# Designing a minibinder for a bacterial DUF3303 protein

The starting design is a helical minibinder of 63 residues that lays its first helix against a bacterial DUF3303 domain-containing protein.

Target: MKFMLSWRLHQEKRQAALKGFSEMTAADDAADMGDNIRLIGRWHDVAGGTGVAIFESDDAIAISKWALNWIPVLDAVVTPVLDDEETRALGKTRS

Starting binder: MNKYTNVARFYAYVYGLDEIAEDDEVVEEMAEYVDRLREKYGDSQNVGDLVMEFYELWKARNQ

Predicted starting complex, target first:
């Protein structure tokens, strides 16, 4: 299943988060997320201190634990989403 | 340097644990702890939790 994590960094954590993220690679992201979360894409609103990440997972507890580790520094919302192909397929099943 | 070194340092920075995040020897110890516990428990315990666990153990050791 696909999900969108939307975040807003706490104001006082924005500089530390940007600095820390600048040292991360895709391999580091995979190590953090583990086998149960797969990052599809991530976009940053650096000036606003917000962003979105699209990821796949079948494990709601893994998603929640991962998001909970970030809440000391950001507010997050996790929302189920579909891509274009999934949305089209869903629409076609409606009689 | 193991696969958790950078992500563990990141969590330490954002959690305000600068005293360990800025010490490369401590970061390597932390990353080895994270690696060992991830091998033992798998993905059931994420890296951020293990960073906090390491910090509590490290803090107690240095008291």
């Amino acid at each position: 299943m696909k999900f969108m994590l939307s975040w807003r960094l706490h104001q006082e954590k924005r500089q530390a988060a940007l600095k820390g993220f600048s040292e991360m690679t895709a391999a580091d992201d995979a190590a953090d997320m583990g086998d149960n979360i797969r990052l599809i894409g991530r976009w940053h609103d650096v000036a606003g201190g917000t962003g979105v990440a699209i990821f796949e997972s079948d494990d709601a507890i893994a998603i929640s634990k991962w998001a909970l580790n970030w809440i000391p520094v950001l507010d997050a919302v996790v929302t189920p989403v579909l891509d274009d192909e999934e949305t089209r397929a869903l629409g076609k099943t409606r009689s | 340097m193991n696969k958790y070194t950078n992500v563990a340092r990141f969590y330490a920075y954002v959690y305000g644990l600068d005293e360990i995040a800025e010490d490369d020897e401590v970061v390597e110890e932390m990353a080895e702890y994270v690696d060992r516990l991830r091998e033992k428990y798998g993905d059931s315990q994420n890296v951020g939790d293990l960073v906090m666990e390491f910090y509590e153990l490290w803090k107690a050791r240095n008291q």

All structures and binding effects here are computed, not measured.

On binder helix 1, F10 nestles among target A17, G20, F21, M24 and W70, with binder Y4, V7 and V14 adding packing. Binder N6 hydrogen-bonds to target D28, binder Y11 to target D32 and W70, and binder Y15 to the backbone of target N69. Binder R38, on helix 3, reaches the backbone of target A31, and the following loop meets target G34, D35, K65 and N69. Every substitution is made in the binder, on the best design so far.

## The loop and the face of helix 1

Problem 1. Relative to the starting design, is D43I/N46Q predicted to bind more tightly or more loosely?

Solution. More loosely, so it is dropped. In the binder's loop, D43 hydrogen-bonds to the backbone of target D35, and N46 to target N69. The variant cannot be placed reliably on the target, and neither substitution can be blamed alone.

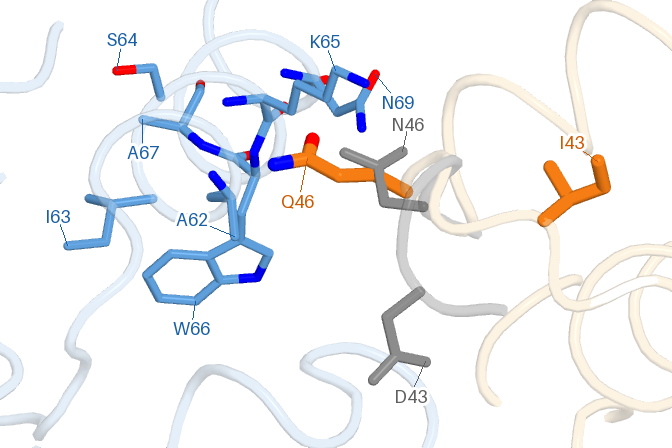
D43I/N46Q overlaid on the earlier pose near target K65, W66 and N69, with old side chains gray, new ones orange and target residues blue. Each close-up shows one of several predicted models, with close polar atoms joined by dashes; only those that persist from model to model count as bonds in the text.

Problem 2. For Y11I, in which direction does predicted binding move, if any?

Solution. It hardly moves, and Y11 stays. The tyrosine bonds to target D32 and W70 and rests against target N69, whereas isoleucine makes no lasting contact. The binder also sits differently, so this trial does not show that those bonds are dispensable in the original arrangement.

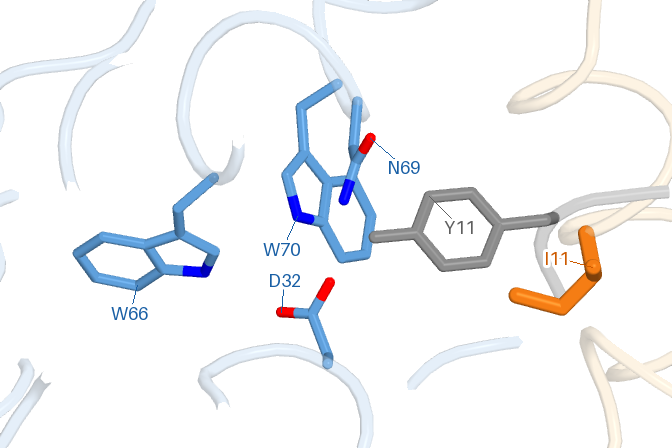
Y11I beside target D32, W66, N69 and W70.

Problem 3. Would F10V help or hurt the modelled interaction?

Solution. It would hurt, so F10 remains. The phenyl ring spans a largely nonpolar patch that includes target F21, M24 and W70. With valine, no convincing binding arrangement emerges, probably because it is too short to fill that space.

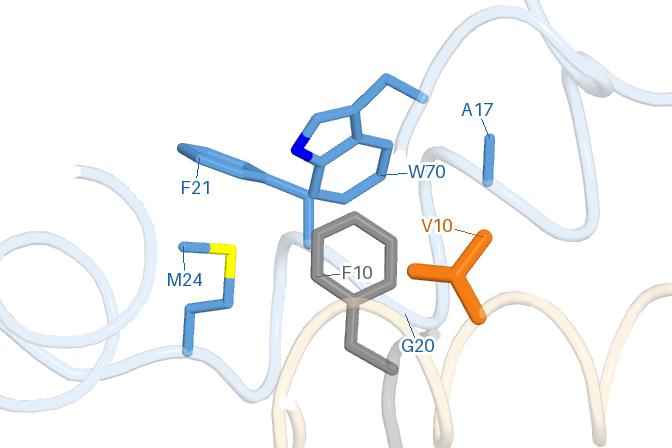
F10V among target A17, G20, F21, M24 and W70.

Problem 4. In brief, what is the expected effect of M1P on binding?

Solution. Essentially none, and it is not kept. Neither residue at the binder's N-terminus holds on to the target. Binder V14 loses its packing against target W70, at no evident cost.

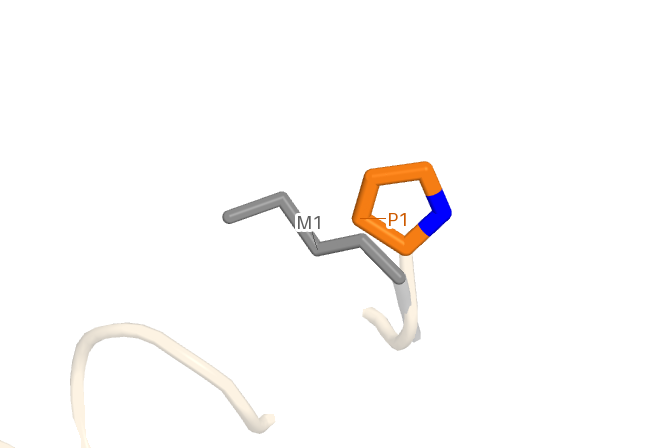
M1P, with no target residue near enough to draw.

Problem 5. Is N6E a tighter or a looser predicted binder than the best design so far?

Solution. Looser, so N6 stays. This helix 1 asparagine touches and hydrogen-bonds to target D28, while the variant has no dependable pose. Glutamate lacks the amide's hydrogen-bond donor and brings negative charge toward an aspartate, a plausible source of repulsion.

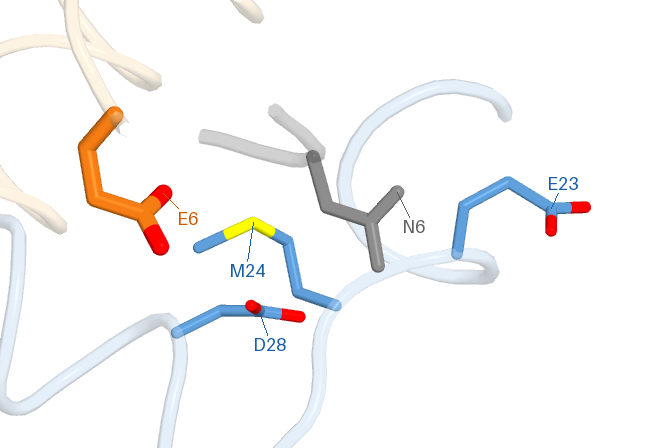
N6E overlaid on the earlier pose near target E23, M24 and D28.

Problem 6. Which way, if any, does Y15W/V47Y shift computed binding?

Solution. Downward, and the pair is discarded. Binder Y15 lies against target N69 and P72, bonding to the former's backbone, while V47 on binder helix 4 only grazes target A31 and D32. The variant finds no clear placement. Losing the hydroxyl at 15 or crowding either site could be responsible.

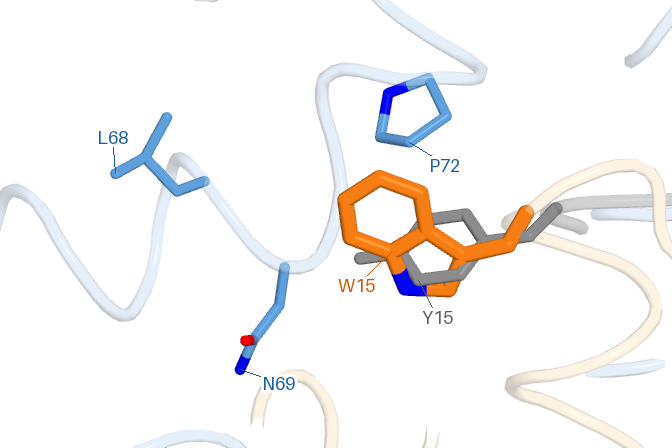
Y15W near target L68, N69 and P72.

Problem 7. Is Y13R predicted to help or hurt the interaction?

Solution. To help, and it is carried forward. On helix 1, tyrosine merely brushes target K19. Arginine packs against that lysine and forms a salt bridge with target E23, an attraction that probably outweighs the nearby positive charge. Other contacts shift too: binder Y11 gains a hydrogen bond to target N69, and binder V14 trades target W70 for A16.

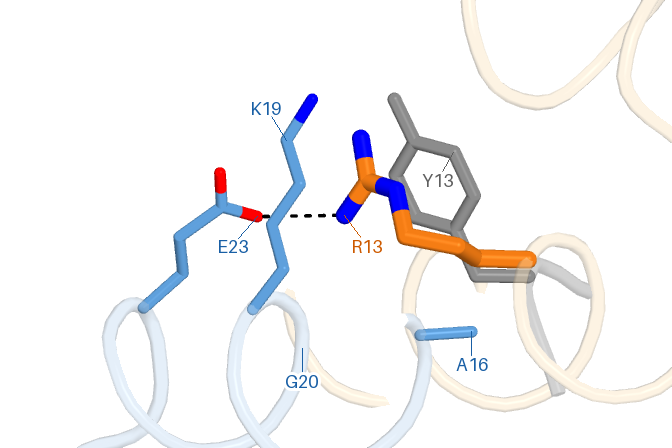
Y13R with target A16, K19, G20 and E23.

## The loop beside target D35 and N69

Problem 8. What effect on binding should we expect from D43Q/N46Q?

Solution. Enhanced binding is expected, and both are kept. Binder Q43 preserves the bond to the backbone of target D35 and adds one to its side chain, plausibly replacing repulsion between acids with attraction. Binder position 46 switches from bonding to the target's K65 backbone and touching N69 to touching K65 and bonding to N69, while binder Y11 loses its N69 bond. The credit belongs to the pair.

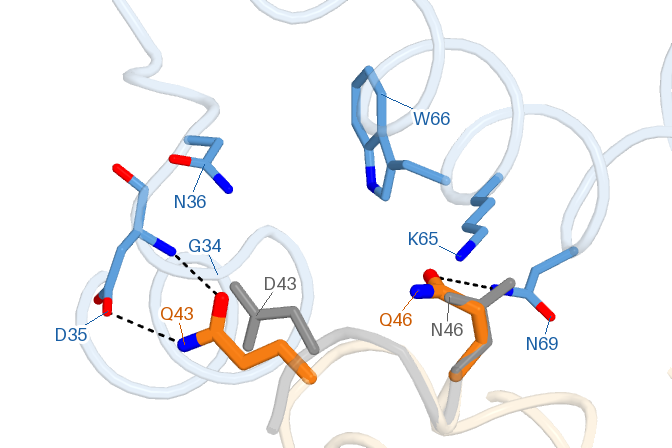
D43Q/N46Q near target G34, D35, K65 and N69.

Problem 9. Does Q43Y make the modelled complex tighter or looser?

Solution. Neither, so Q43 stays. Tyrosine still lies on target G34 and D35 but gives up the hydrogen bonds. New bonds from binder R38 to the target's D32 backbone and from binder D49 to target N69 may compensate, although binder Q46 loses its bond to N69.

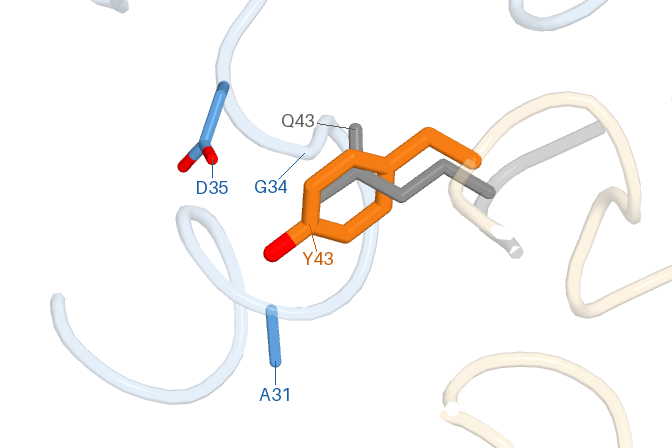
Q43Y beside target A31, G34 and D35.

## Helices 1 and 3 and the adjoining loop

Problem 10. For F10S, what is the direction of any predicted change in binding?

Solution. Sharply downward, and F10 is retained. Serine touches target G20 and M24 but loses the ring's contacts with A17, F21 and W70. Binder V14 regains target W70 without rescuing the design. Together with the valine trial, this suggests that the patch needs a large nonpolar side chain.

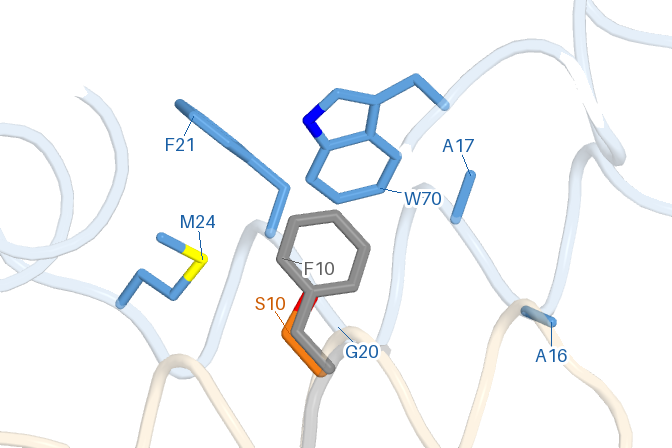
F10S among target A17, G20, F21, M24 and W70.

Problem 11. Would R36E help or hurt computed binding?

Solution. It would hurt badly, and it is rejected. Neither side chain at this helix 3 position makes steady contact with the target, so the contacts do not explain the result. Reversing the charge might disturb the binder's own fold, but that is conjecture.

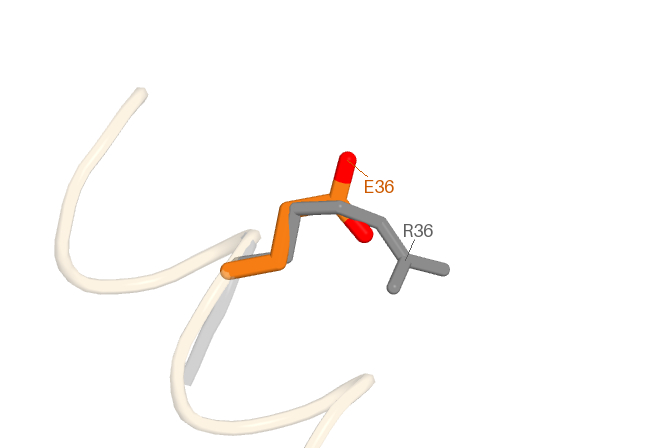
R36E, with no target residue close enough to show.

Problem 12. How is Q46E expected to affect binding?

Solution. It is expected to diminish binding greatly, so Q46 stays. In the loop, glutamate still touches target K65 and bonds to target N69. Elsewhere, binder Y11 loses its bond to target W70, and binder N6 gains packing on target E23 and M24. Partly burying a charge may be costly here, though the contacts alone hardly explain so large a drop.

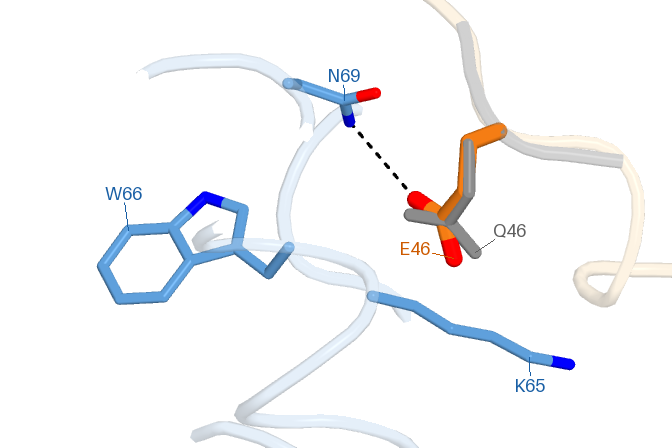
Q46E beside target K65, W66 and N69.

Problem 13. Compared with the best design so far, is Y15N/Q43K predicted to be tighter or looser?

Solution. Much looser, and it is set aside. The pair replaces binder Y15, which bonds to the target's N69 backbone, and binder Q43, which bonds to target D35. No trustworthy pose results. Asparagine may be too short to reach, but its effect cannot be separated from the lysine's.

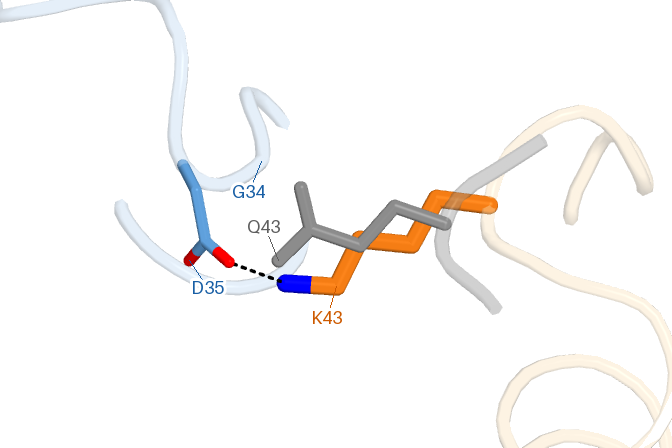
Q43K next to target G34 and D35.

## Around target K65, E23 and G34

Problem 14. In which direction, if any, does S44E/D49T move modelled binding?

Solution. Upward, and both are carried forward. Before and after, binder loop position 44 only skims target K65, as helix 4 position 49 does target N69. Glutamate may be attracted to the lysine, but the contacts show no clear cause and neither substitution is tested alone.

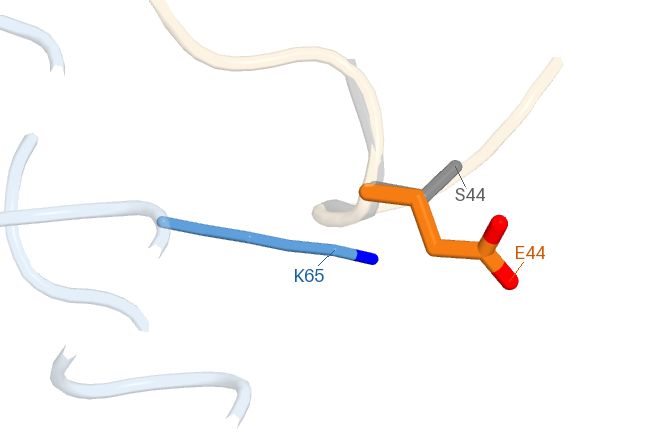
S44E near target K65.

Problem 15. Would R13E/V47R help or hurt the predicted interaction?

Solution. It would hurt severely, and neither is kept. Binder R13 forms a salt bridge with target E23, while binder V47 lightly touches target D32 and N69. The variant cannot be positioned with confidence. Glutamate at 13 would probably repel E23, although the bulky arginine at 47 may also contribute.

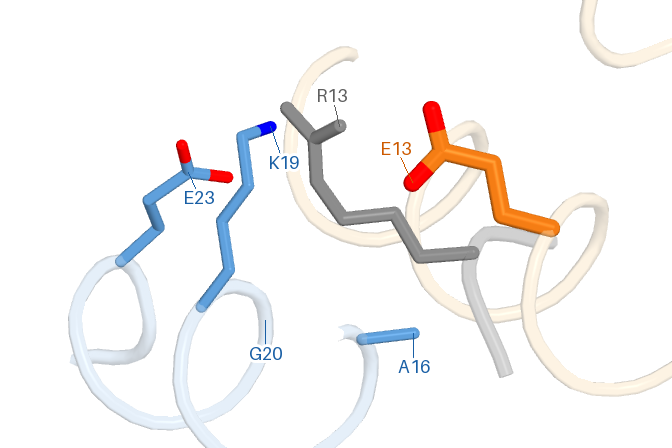
R13E with target A16, K19, G20 and E23.

Problem 16. In short, what should Q43V be expected to do to binding?

Solution. It is expected to enhance binding, and it is adopted. Valine keeps the loop's packing on target G34 but loses the bonds to target D35, while binder R38 gains a bond to the target's D32 backbone. A compact side chain may let this region settle more favorably.

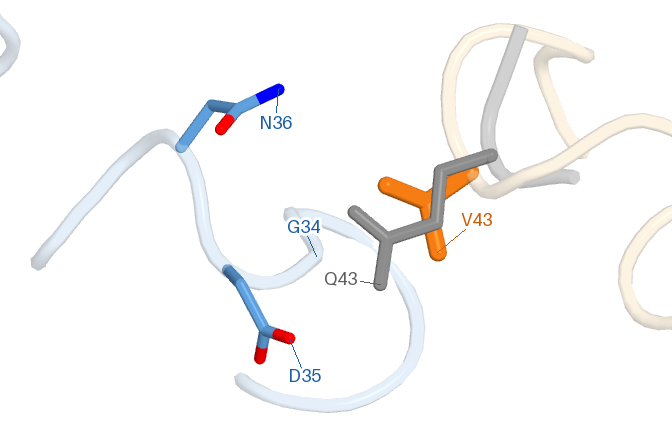
Q43V beside target G34, D35 and N36.

Problem 17. Is V43S computed to bind more tightly or more loosely?

Solution. Neither; predicted affinity is about the same, and V43 stays. Serine only grazes target G34, D35 and N36, and binder Y15 loses its packing on target P72. Valine's contact with G34 therefore seems inessential, and small size may matter more than hydrophobicity.

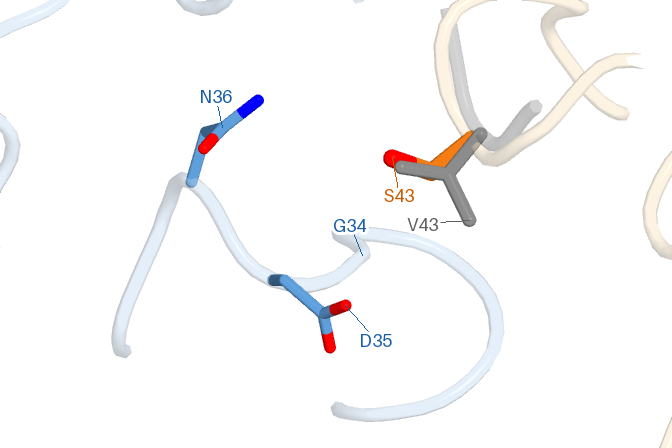
V43S beside target G34, D35 and N36.

Problem 18. For N6L/E44H, which way does predicted binding go, if it changes?

Solution. Steeply downward, so both are dropped. In the best design so far, binder N6 bonds to target D28, and binder E44 now forms a salt bridge with target K65. Leucine cannot make that hydrogen bond, and histidine lacks the negative charge. Either loss could explain why the variant has no reliable placement.

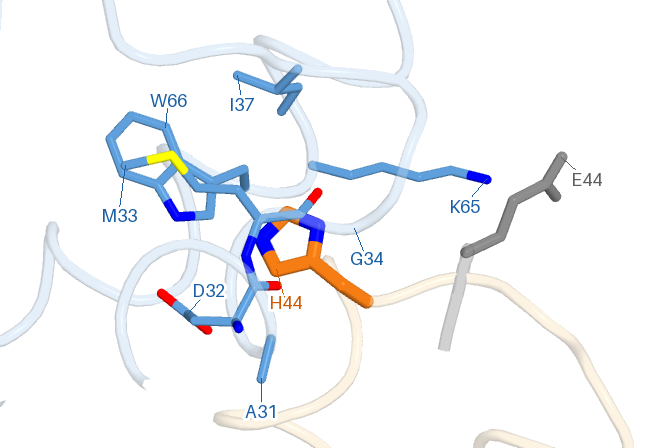
E44H overlaid on the earlier pose near target D32, G34, K65 and W66.

## The whole interface

The best design overall comes from trial 16. It carries Y13R/D43V/S44E/N46Q/D49T and is predicted to bind far better than the start, with a confidently modelled interface.

Final binder: MNKYTNVARFYARVYGLDEIAEDDEVVEEMAEYVDRLREKYGVEQQVGTLVMEFYELWKARNQ

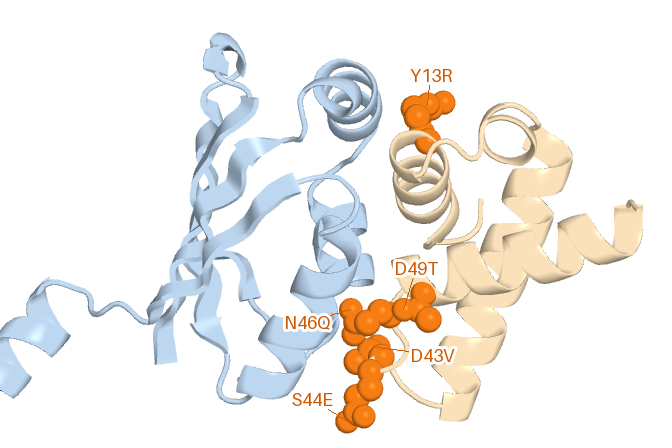
The final complex, with the target pale blue, the binder pale orange and side chains that differ from the start as orange spheres.

The predictions favor an interface carried by binder helix 1. It has a large nonpolar ring at 10 against target F21, M24 and W70, a neutral hydrogen-bond donor at 6 for target D28, and a positive side chain at 13 for target E23. Binder Y11 and Y15 add hydrogen bonds, though Y11 can be replaced with a change of pose and Y15 is tested only in pairs.

In the binder's loop, the predictions favor a compact, uncharged residue at 43 and a neutral amide at 46. Glutamate at 44, facing target K65, is favored in combination with threonine at 49. They argue against shrinking binder F10 and against placing glutamate at binder positions 6, 36, 46 or, probably, 13.